# Shaping a helical minibinder against a MarR-type protein

The target is an HTH marR-type domain-containing protein from Micrococcales, and the sequence here may be just one domain of it. Its site is mostly helical, mixing hydrophobic patches with many arginines and a few loop residues.

Target: MRLLDALVAASDALSVSEIAEAVGVDQPRASRLVQQSTQMGLVAREPDPDDARRTRVRLTPEGEKLISSFRGRRRDAVRSALESFTEAERADLARLLAKFAEAWPRD

Starting binder, 78 residues in two helices: SEEARRTLIKLTRKLGRVARNSFKAFGRVVRRVERYGSPDPAQEIFEALVDALDAVAEAAQEVVDHLEEVAEQAAENQ

A model of the two together, with the target as the first chain:
């Protein structure tokens, strides 16, 4: 998940401490994730525009391609699972999910 | 760790919000198609159902991935 999904969700570069918070790990683990992903060419370090002595981490084009491919496979898995349903069953599922959504509490 | 627990709570609440919002968006597509029609109603509803389930699956995968990362971190700290 983890590092690449966090950078996609942010739509921007993140510091190592921001990555640790987003991924839910301590900073040494976040730093190792960044190092590993950098070595794989999936992310890159850049200067922090607010503090040139700091670096931030951004997806590379290769990293963007990899996460996009993974997400595409998930969408295809959902589509494939629905293909095991008859047209009548999909219509029933659609109707019942719409009913469920209307009944969902608004806290 | 406390950071891991806080992130788990945040992702779980996000999953609930994503599910509610995704199924509501799906319901809106169904109602629009029924009220105003569509060149291919069955296909449009099918694609909306895929969109809703994909969004929920993504949010659920975030929870799973977080739990795996926490487990890996615990193993490294032993």
């Amino acid at each position: 998940m983890r590092l690449l999904d966090a950078l996609v969700a942010a739509s921007d570069a993140l510091s190592v401490s921001e990555i640790a918070e987003a991924v839910g790990v301590d900073q040494p683990r976040a730093s190792r994730l960044v190092q590993q992903s950098t070595q794989m060419g999936l992310v890159a370090r850049e200067p922090d525009p607010d503090d040139a002595r700091r670096t931030r981490v951004r997806l590379t084009p290769e990293g963007e391609k990899l996460i996009s491919s993974f997400r595409g496979r998930r969408r295809d898995a959902v589509r494939s699972a629905l293909e095991s349903f008859t047209e009548a069953e999909r219509a029933d599922l659609a109707r019942l999910l719409a009913k469920f959504a209307e009944a969902w509490p608004r806290d | 760790s406390e950071e891991a627990r806080r992130t788990l709570i945040k992702l779980t609440r996000k999953l609930g919000r994503v599910a509610r919002n995704s199924f509501k968006a799906f319901g809106r597509v169904v109602r629009r198609v029924e009220r105003y029609g569509s060149p291919d109603p069955a296909q449009e509803i099918f694609e909306a159902l895929v969109d809703a389930l994909d969004a929920v699956a993504e949010a659920a995968q975030e929870v799973v991935d977080h739990l795996e990362e926490v487990a890996e971190q615990a193993a490294e700290n032993q």

Every structure and binding outcome here is a computed prediction, and nothing has been measured. Each variant is built on and compared with the best so far, called the working design. Mutated residues always belong to the binder, and the partners they touch belong to the target.

## Along the binder's two helices

The starting design has no reliable docked position, so its residues have no known partners. The first variant combines L53K, E58D and H66Y on helix 2. It underperforms in silico and also lacks a clear placement, leaving no contacts to explain why.

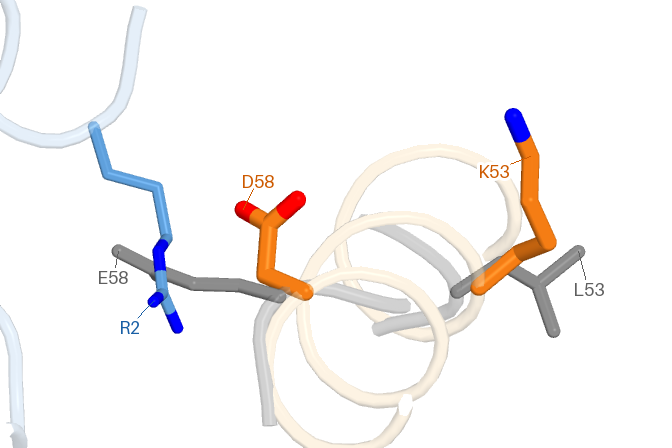
E58D and L53K near target R2, with the old binder overlaid on the new pose, old side chains in gray, new ones in orange and target residues in blue. In every panel, a dashed line is a polar contact in that particular model; the text counts only contacts that most of the models share.

R20F, K24R and N77H alter the same unplaced design. The model rates this variant about level with the start and still cannot place it.

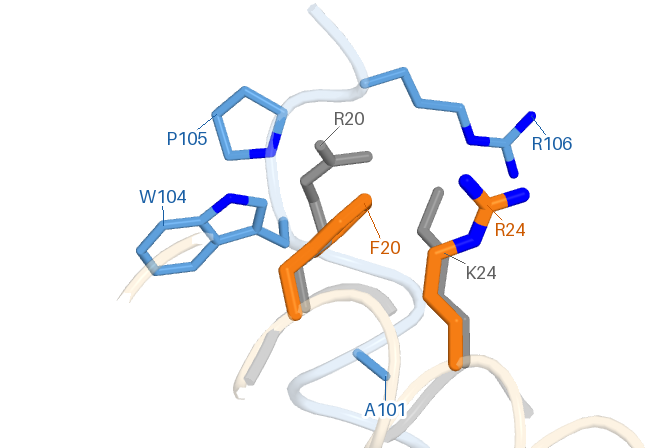
R20F and K24R with target A101, W104, P105 and R106.

E3L replaces a glutamate early in helix 1, again without known partners. It outperforms the start in silico and becomes the working design. The binder now takes a defined position, with L3 against target loop residues G24 and V25. Leucine probably suits this uncharged patch better than a carboxylate, which prefers water.

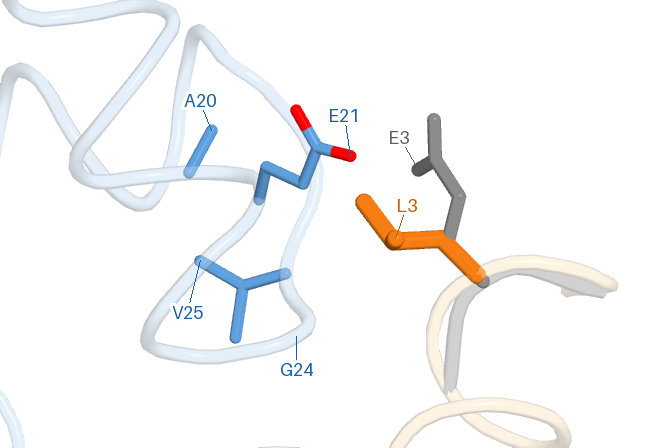
E3L with target E21, G24 and V25, the old binder overlaid on the new pose.

## The surface around target L82 and A94

R20N, F46E and V50D come together. Binder R20 forms a salt bridge with target E102, F46 rests on R79, L82 and R90, and V50 meets R75 and R79. By the model, the variant is far less likely to bind. The docking becomes uncertain, plausibly because two hydrophobic contacts turn acidic while a charge pair disappears.

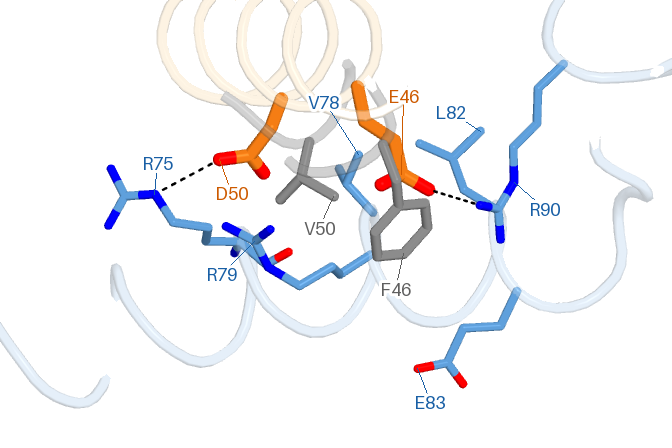
V50D and F46E with target R75, R79, L82 and R90.

F46I changes only the ring lying against target R79, L82 and R90. This variant underperforms in silico and has no dependable placement. Hydrophobicity alone seems insufficient, as branched isoleucine probably cannot cover the surface a flat ring spans.

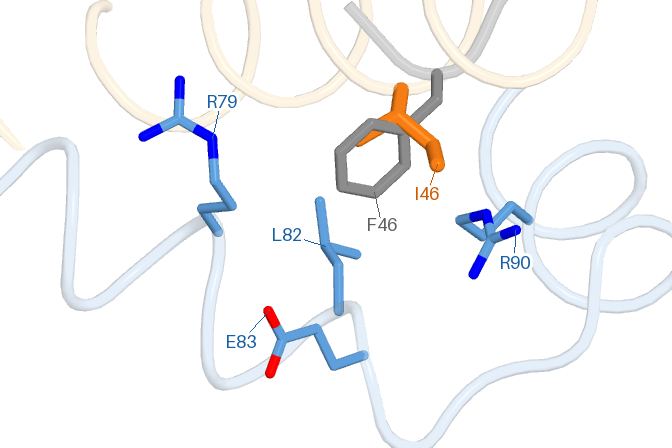
F46I with target R79, L82, E83 and R90.

Next are T7Q, F26V and D51N, where binder T7 touches target G24, F26 touches A94 and D51 pairs with R75. The variant outperforms by a wide margin in silico, and all three mutations carry forward. Q7 adds a hydrogen bond to the backbone of target A22, V26 still meets A94, and N51 hydrogen-bonds to R75. Binder F23, A42 and L49 gain contacts with target F100, E87 and A94, respectively. The helices may sit closer, though this variant cannot assign credit.

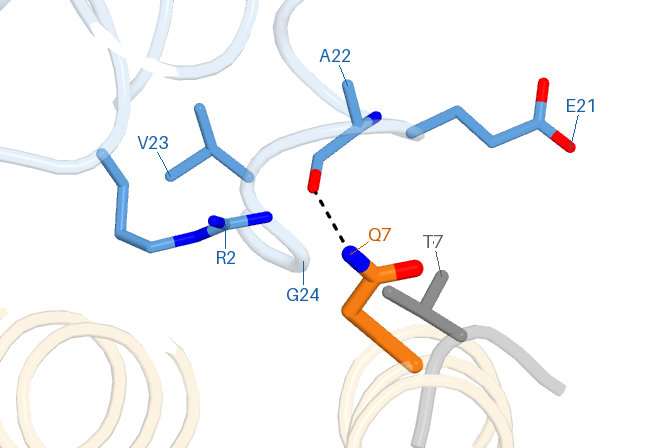
T7Q with target A22, V23 and G24.

G27Y, L53D and E76W replace a glycine grazing target A98, a leucine against V78 and L82, and a glutamate paired with R29 and R32. Binding becomes much less likely in the model, with no settled docking. Crowding, a buried charge and lost salt bridges could each contribute.

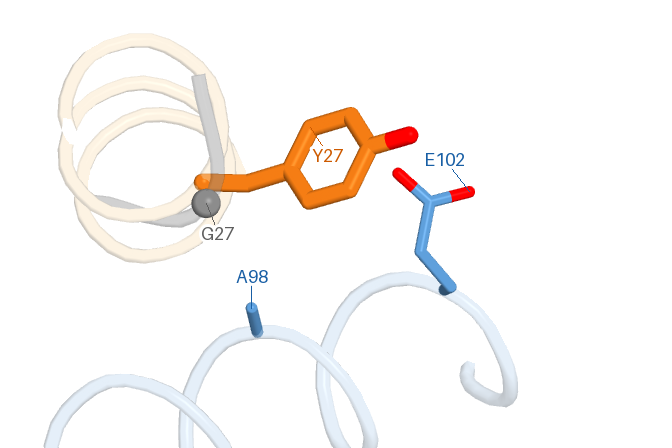
G27Y with target A98 and E102, the variant overlaid on the earlier pose.

V26F returns phenylalanine to the position where valine touches target A94. It underperforms badly in silico. The ring still reaches A94, but binder F23 loses target F100 and binder L49 loses A94. This isolates position 26: a bulky side chain apparently props the surfaces apart, whereas valine lets its neighbors settle.

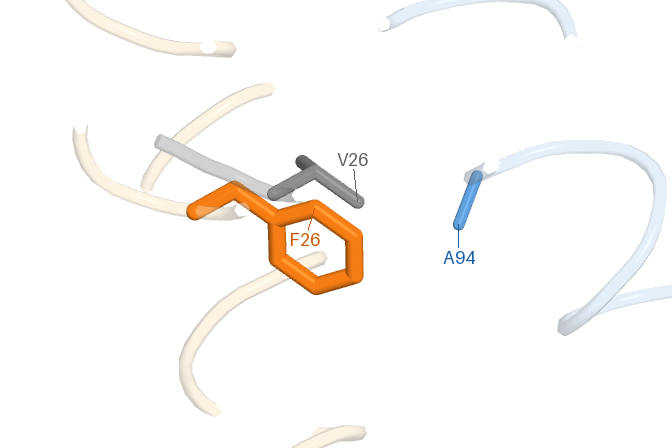
V26F with target A94.

## The target's arginines

In the K24L, E47Q and N51A variant, the outgoing lysine touches target A101 near the similarly charged R106, E47 pairs with R75 and R79, and N51 hydrogen-bonds to R75. The prediction is essentially unchanged, so the working design stays. L24 lies against A101 and E102, Q47 has no lasting partner, and A51 only brushes R75. Relief from repulsion may offset the lost polar contacts.

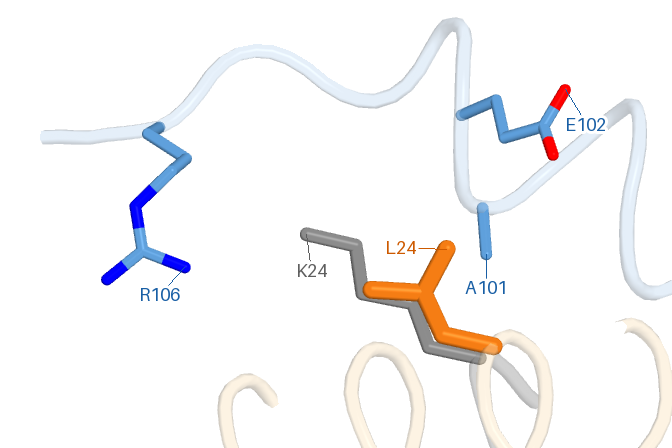
K24L with target A101, E102 and R106.

N51D, A57L and V70A alter the hydrogen bond to target R75, a contact with R74 and a faint touch on G24. The result is a rough tie in silico, and none is kept. D51 restores a salt bridge and L57 still meets R74, but binder A70 and H66 no longer lean on target G24, so gains and losses may cancel.

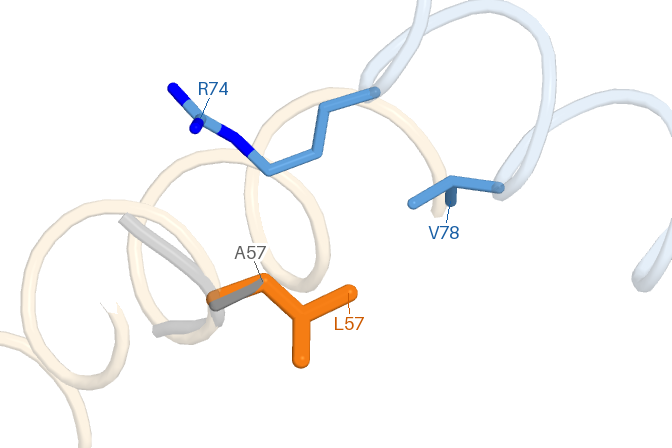
A57L with target R74 and V78.

E69R reverses the charge of a residue that touches target V25 and L33 and pairs with R29. The model finds it less likely to bind. R69 loses that salt bridge and sits beside target R2, suggesting that this positive neighborhood prefers an acid.

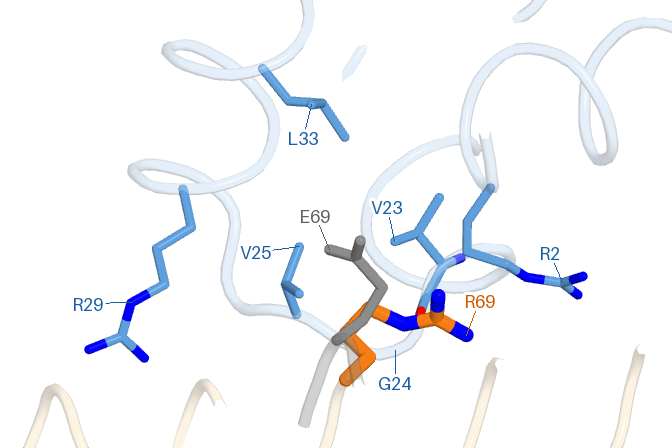
E69R with target R2, V25, R29 and L33.

## The target's G24 loop and C-terminal stretch

Q7H, G27I and L49I affect three patches: Q7 bonds to the backbone of target A22 and touches G24, G27 skims A98, and L49 nestles among L82, R90, L93 and A94. The variant underperforms in silico. H7 keeps contact without the hydrogen bond, I27 presses on A98, and I49 misses L93. Binder D54 also loses its salt bridge to target R75, perhaps reflecting a shifted helix.

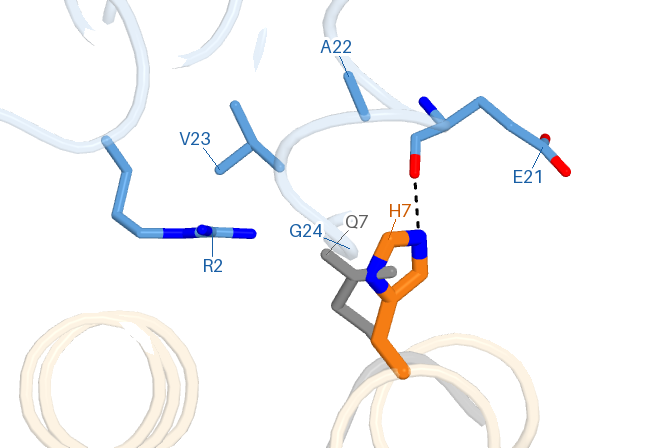
Q7H with target A22, V23 and G24.

Q7T, K24L and N51D replace the glutamine at target A22 and G24, the lysine by A101 and R106, and the asparagine bonded to R75. Together they outperform the working design in silico and carry forward. T7 touches G24, L24 covers A101 and E102, and D51 pairs with R75, while binder R31 gains a salt bridge to target E102. Removing a repulsion while keeping binder E47 and adding charge pairs may explain the gain, though no mutation is isolated.

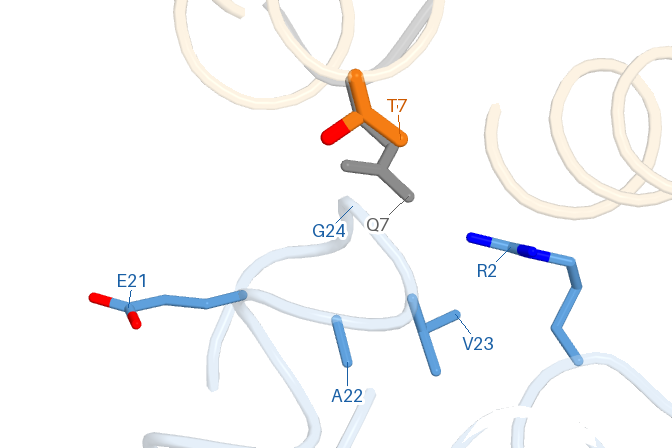
Q7T with target A22, V23 and G24.

T7Y, L24R and L53T change the contacts with target G24, with A101 and E102, and with V78 and L82. By the model, binding is less likely. Y7 gains a backbone hydrogen bond to A22, but R24 puts positive charge back near R106 and T53 loses L82. Those costs probably outweigh the new bond.

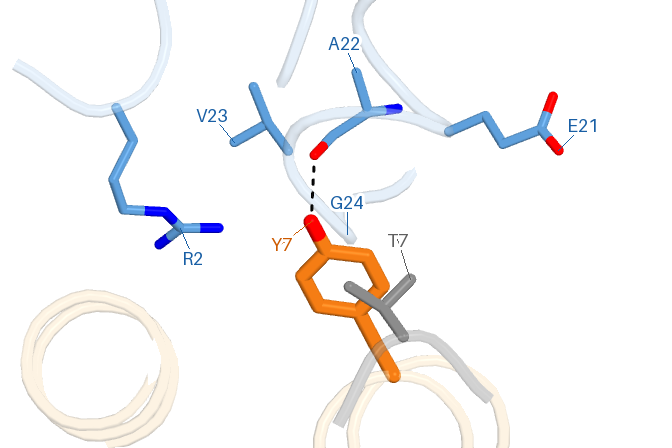
T7Y with target A22, V23 and G24.

## The edges of the interface and target L97

L11F enlarges a residue that just reaches target R2. In silico, it underperforms. F11 merely grazes A22, while binder E69 and Q73 lose packing against target L33 and R29, so the ring may disturb its surroundings for little return.

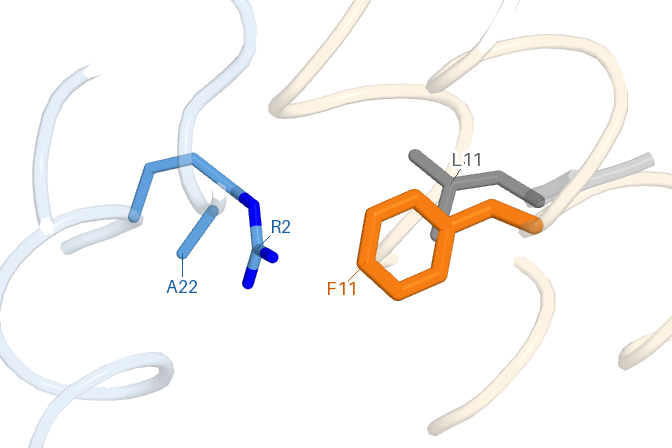
L11F with target R2 and A22.

L11I, A57L and D65V involve that same leucine, the alanine against target R74, and an aspartate touching R2 near the acidic D5. The model rates the variant less likely to bind. I11 has no stable partner, L57 and V65 keep R74 and R2, and binder E76 loses packing against target R29. With a repulsion also removed, the contacts do not clearly explain the decline.

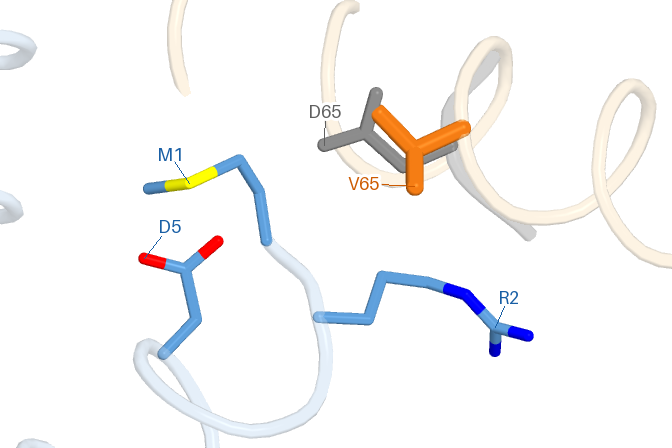
D65V with target M1, R2 and D5.

T7N, F23W and V70L replace residues touching target G24, L97 and, faintly, G24 again. This combination underperforms in silico. Yet N7 bonds to the backbone of E21, W23 reaches both L97 and F100, and L70 still skims G24. The contacts offer no clear reason.

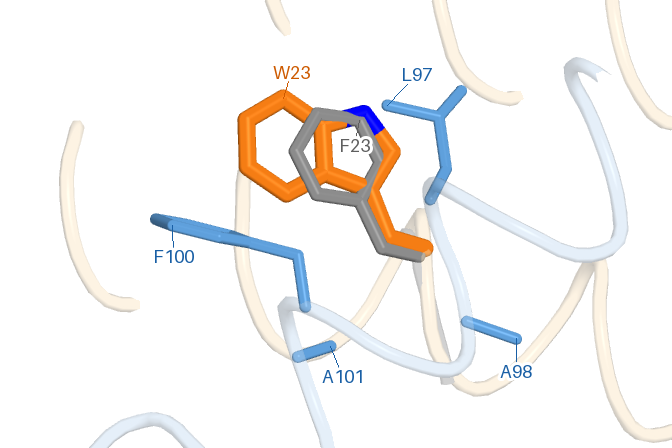
F23W with target L97 and F100.

T7K, F23L and L49W alter the contacts with target G24, L97 and the cluster of L82, R90, L93 and A94. The variant is far less likely to bind, by the model, and cannot be placed reliably. Tryptophan may overfill the space at position 49, although the other mutations could share the blame.

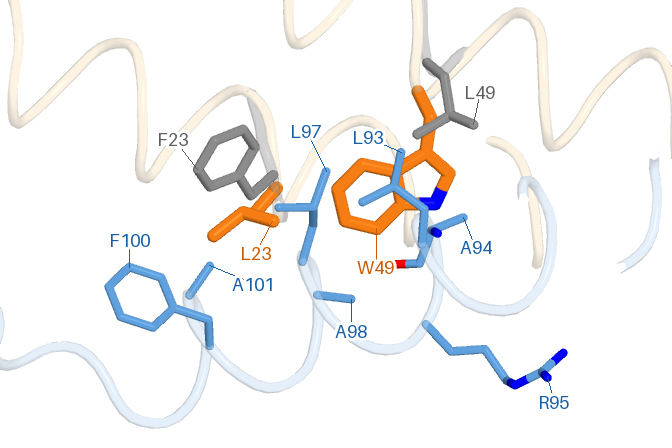
L49W and F23L with target L93, A94, L97 and F100, the variant overlaid on the earlier pose.

## What this target wants from a binder

The best design overall comes from the Q7T, K24L and N51D variant. It differs from the start by E3L, F26V and K24L, and far outperforms it in silico.

Final binder: SELARRTLIKLTRKLGRVARNSFLAVGRVVRRVERYGSPDPAQEIFEALVDALDAVAEAAQEVVDHLEEVAEQAAENQ

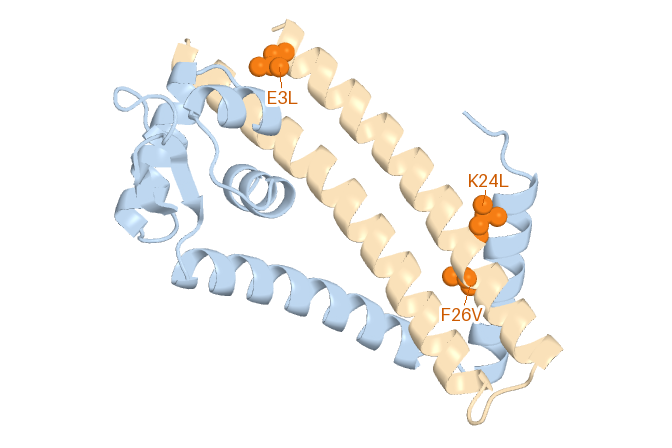
The final complex, with the target in pale blue, the binder in pale orange and side chains that differ from the start as orange spheres.

The predictions favor a hydrophobic center, with binder F46, L49, V50 and L53 gathered around target L82. Single mutations give the firmest lessons: phenylalanine over isoleucine at 46, compact valine over phenylalanine at 26, and leucine over glutamate at 3. Less directly, the results support leucine at 24, near target R106, and keeping F23 against target L97.

Around that center, the model favors acids facing the target's arginines. Binder E47, D51, D54 and E58 meet the stretch holding target R71, R74, R75 and R79, while binder E69 and E76 pair with target R29, and E76 also with R32.

The predictions argue against charges in the hydrophobic center, positive residues at 69 and probably 24, and extra bulk at 11, 26 and possibly 27 and 49. An added contact seems worthwhile only when the rest of the interface stays seated.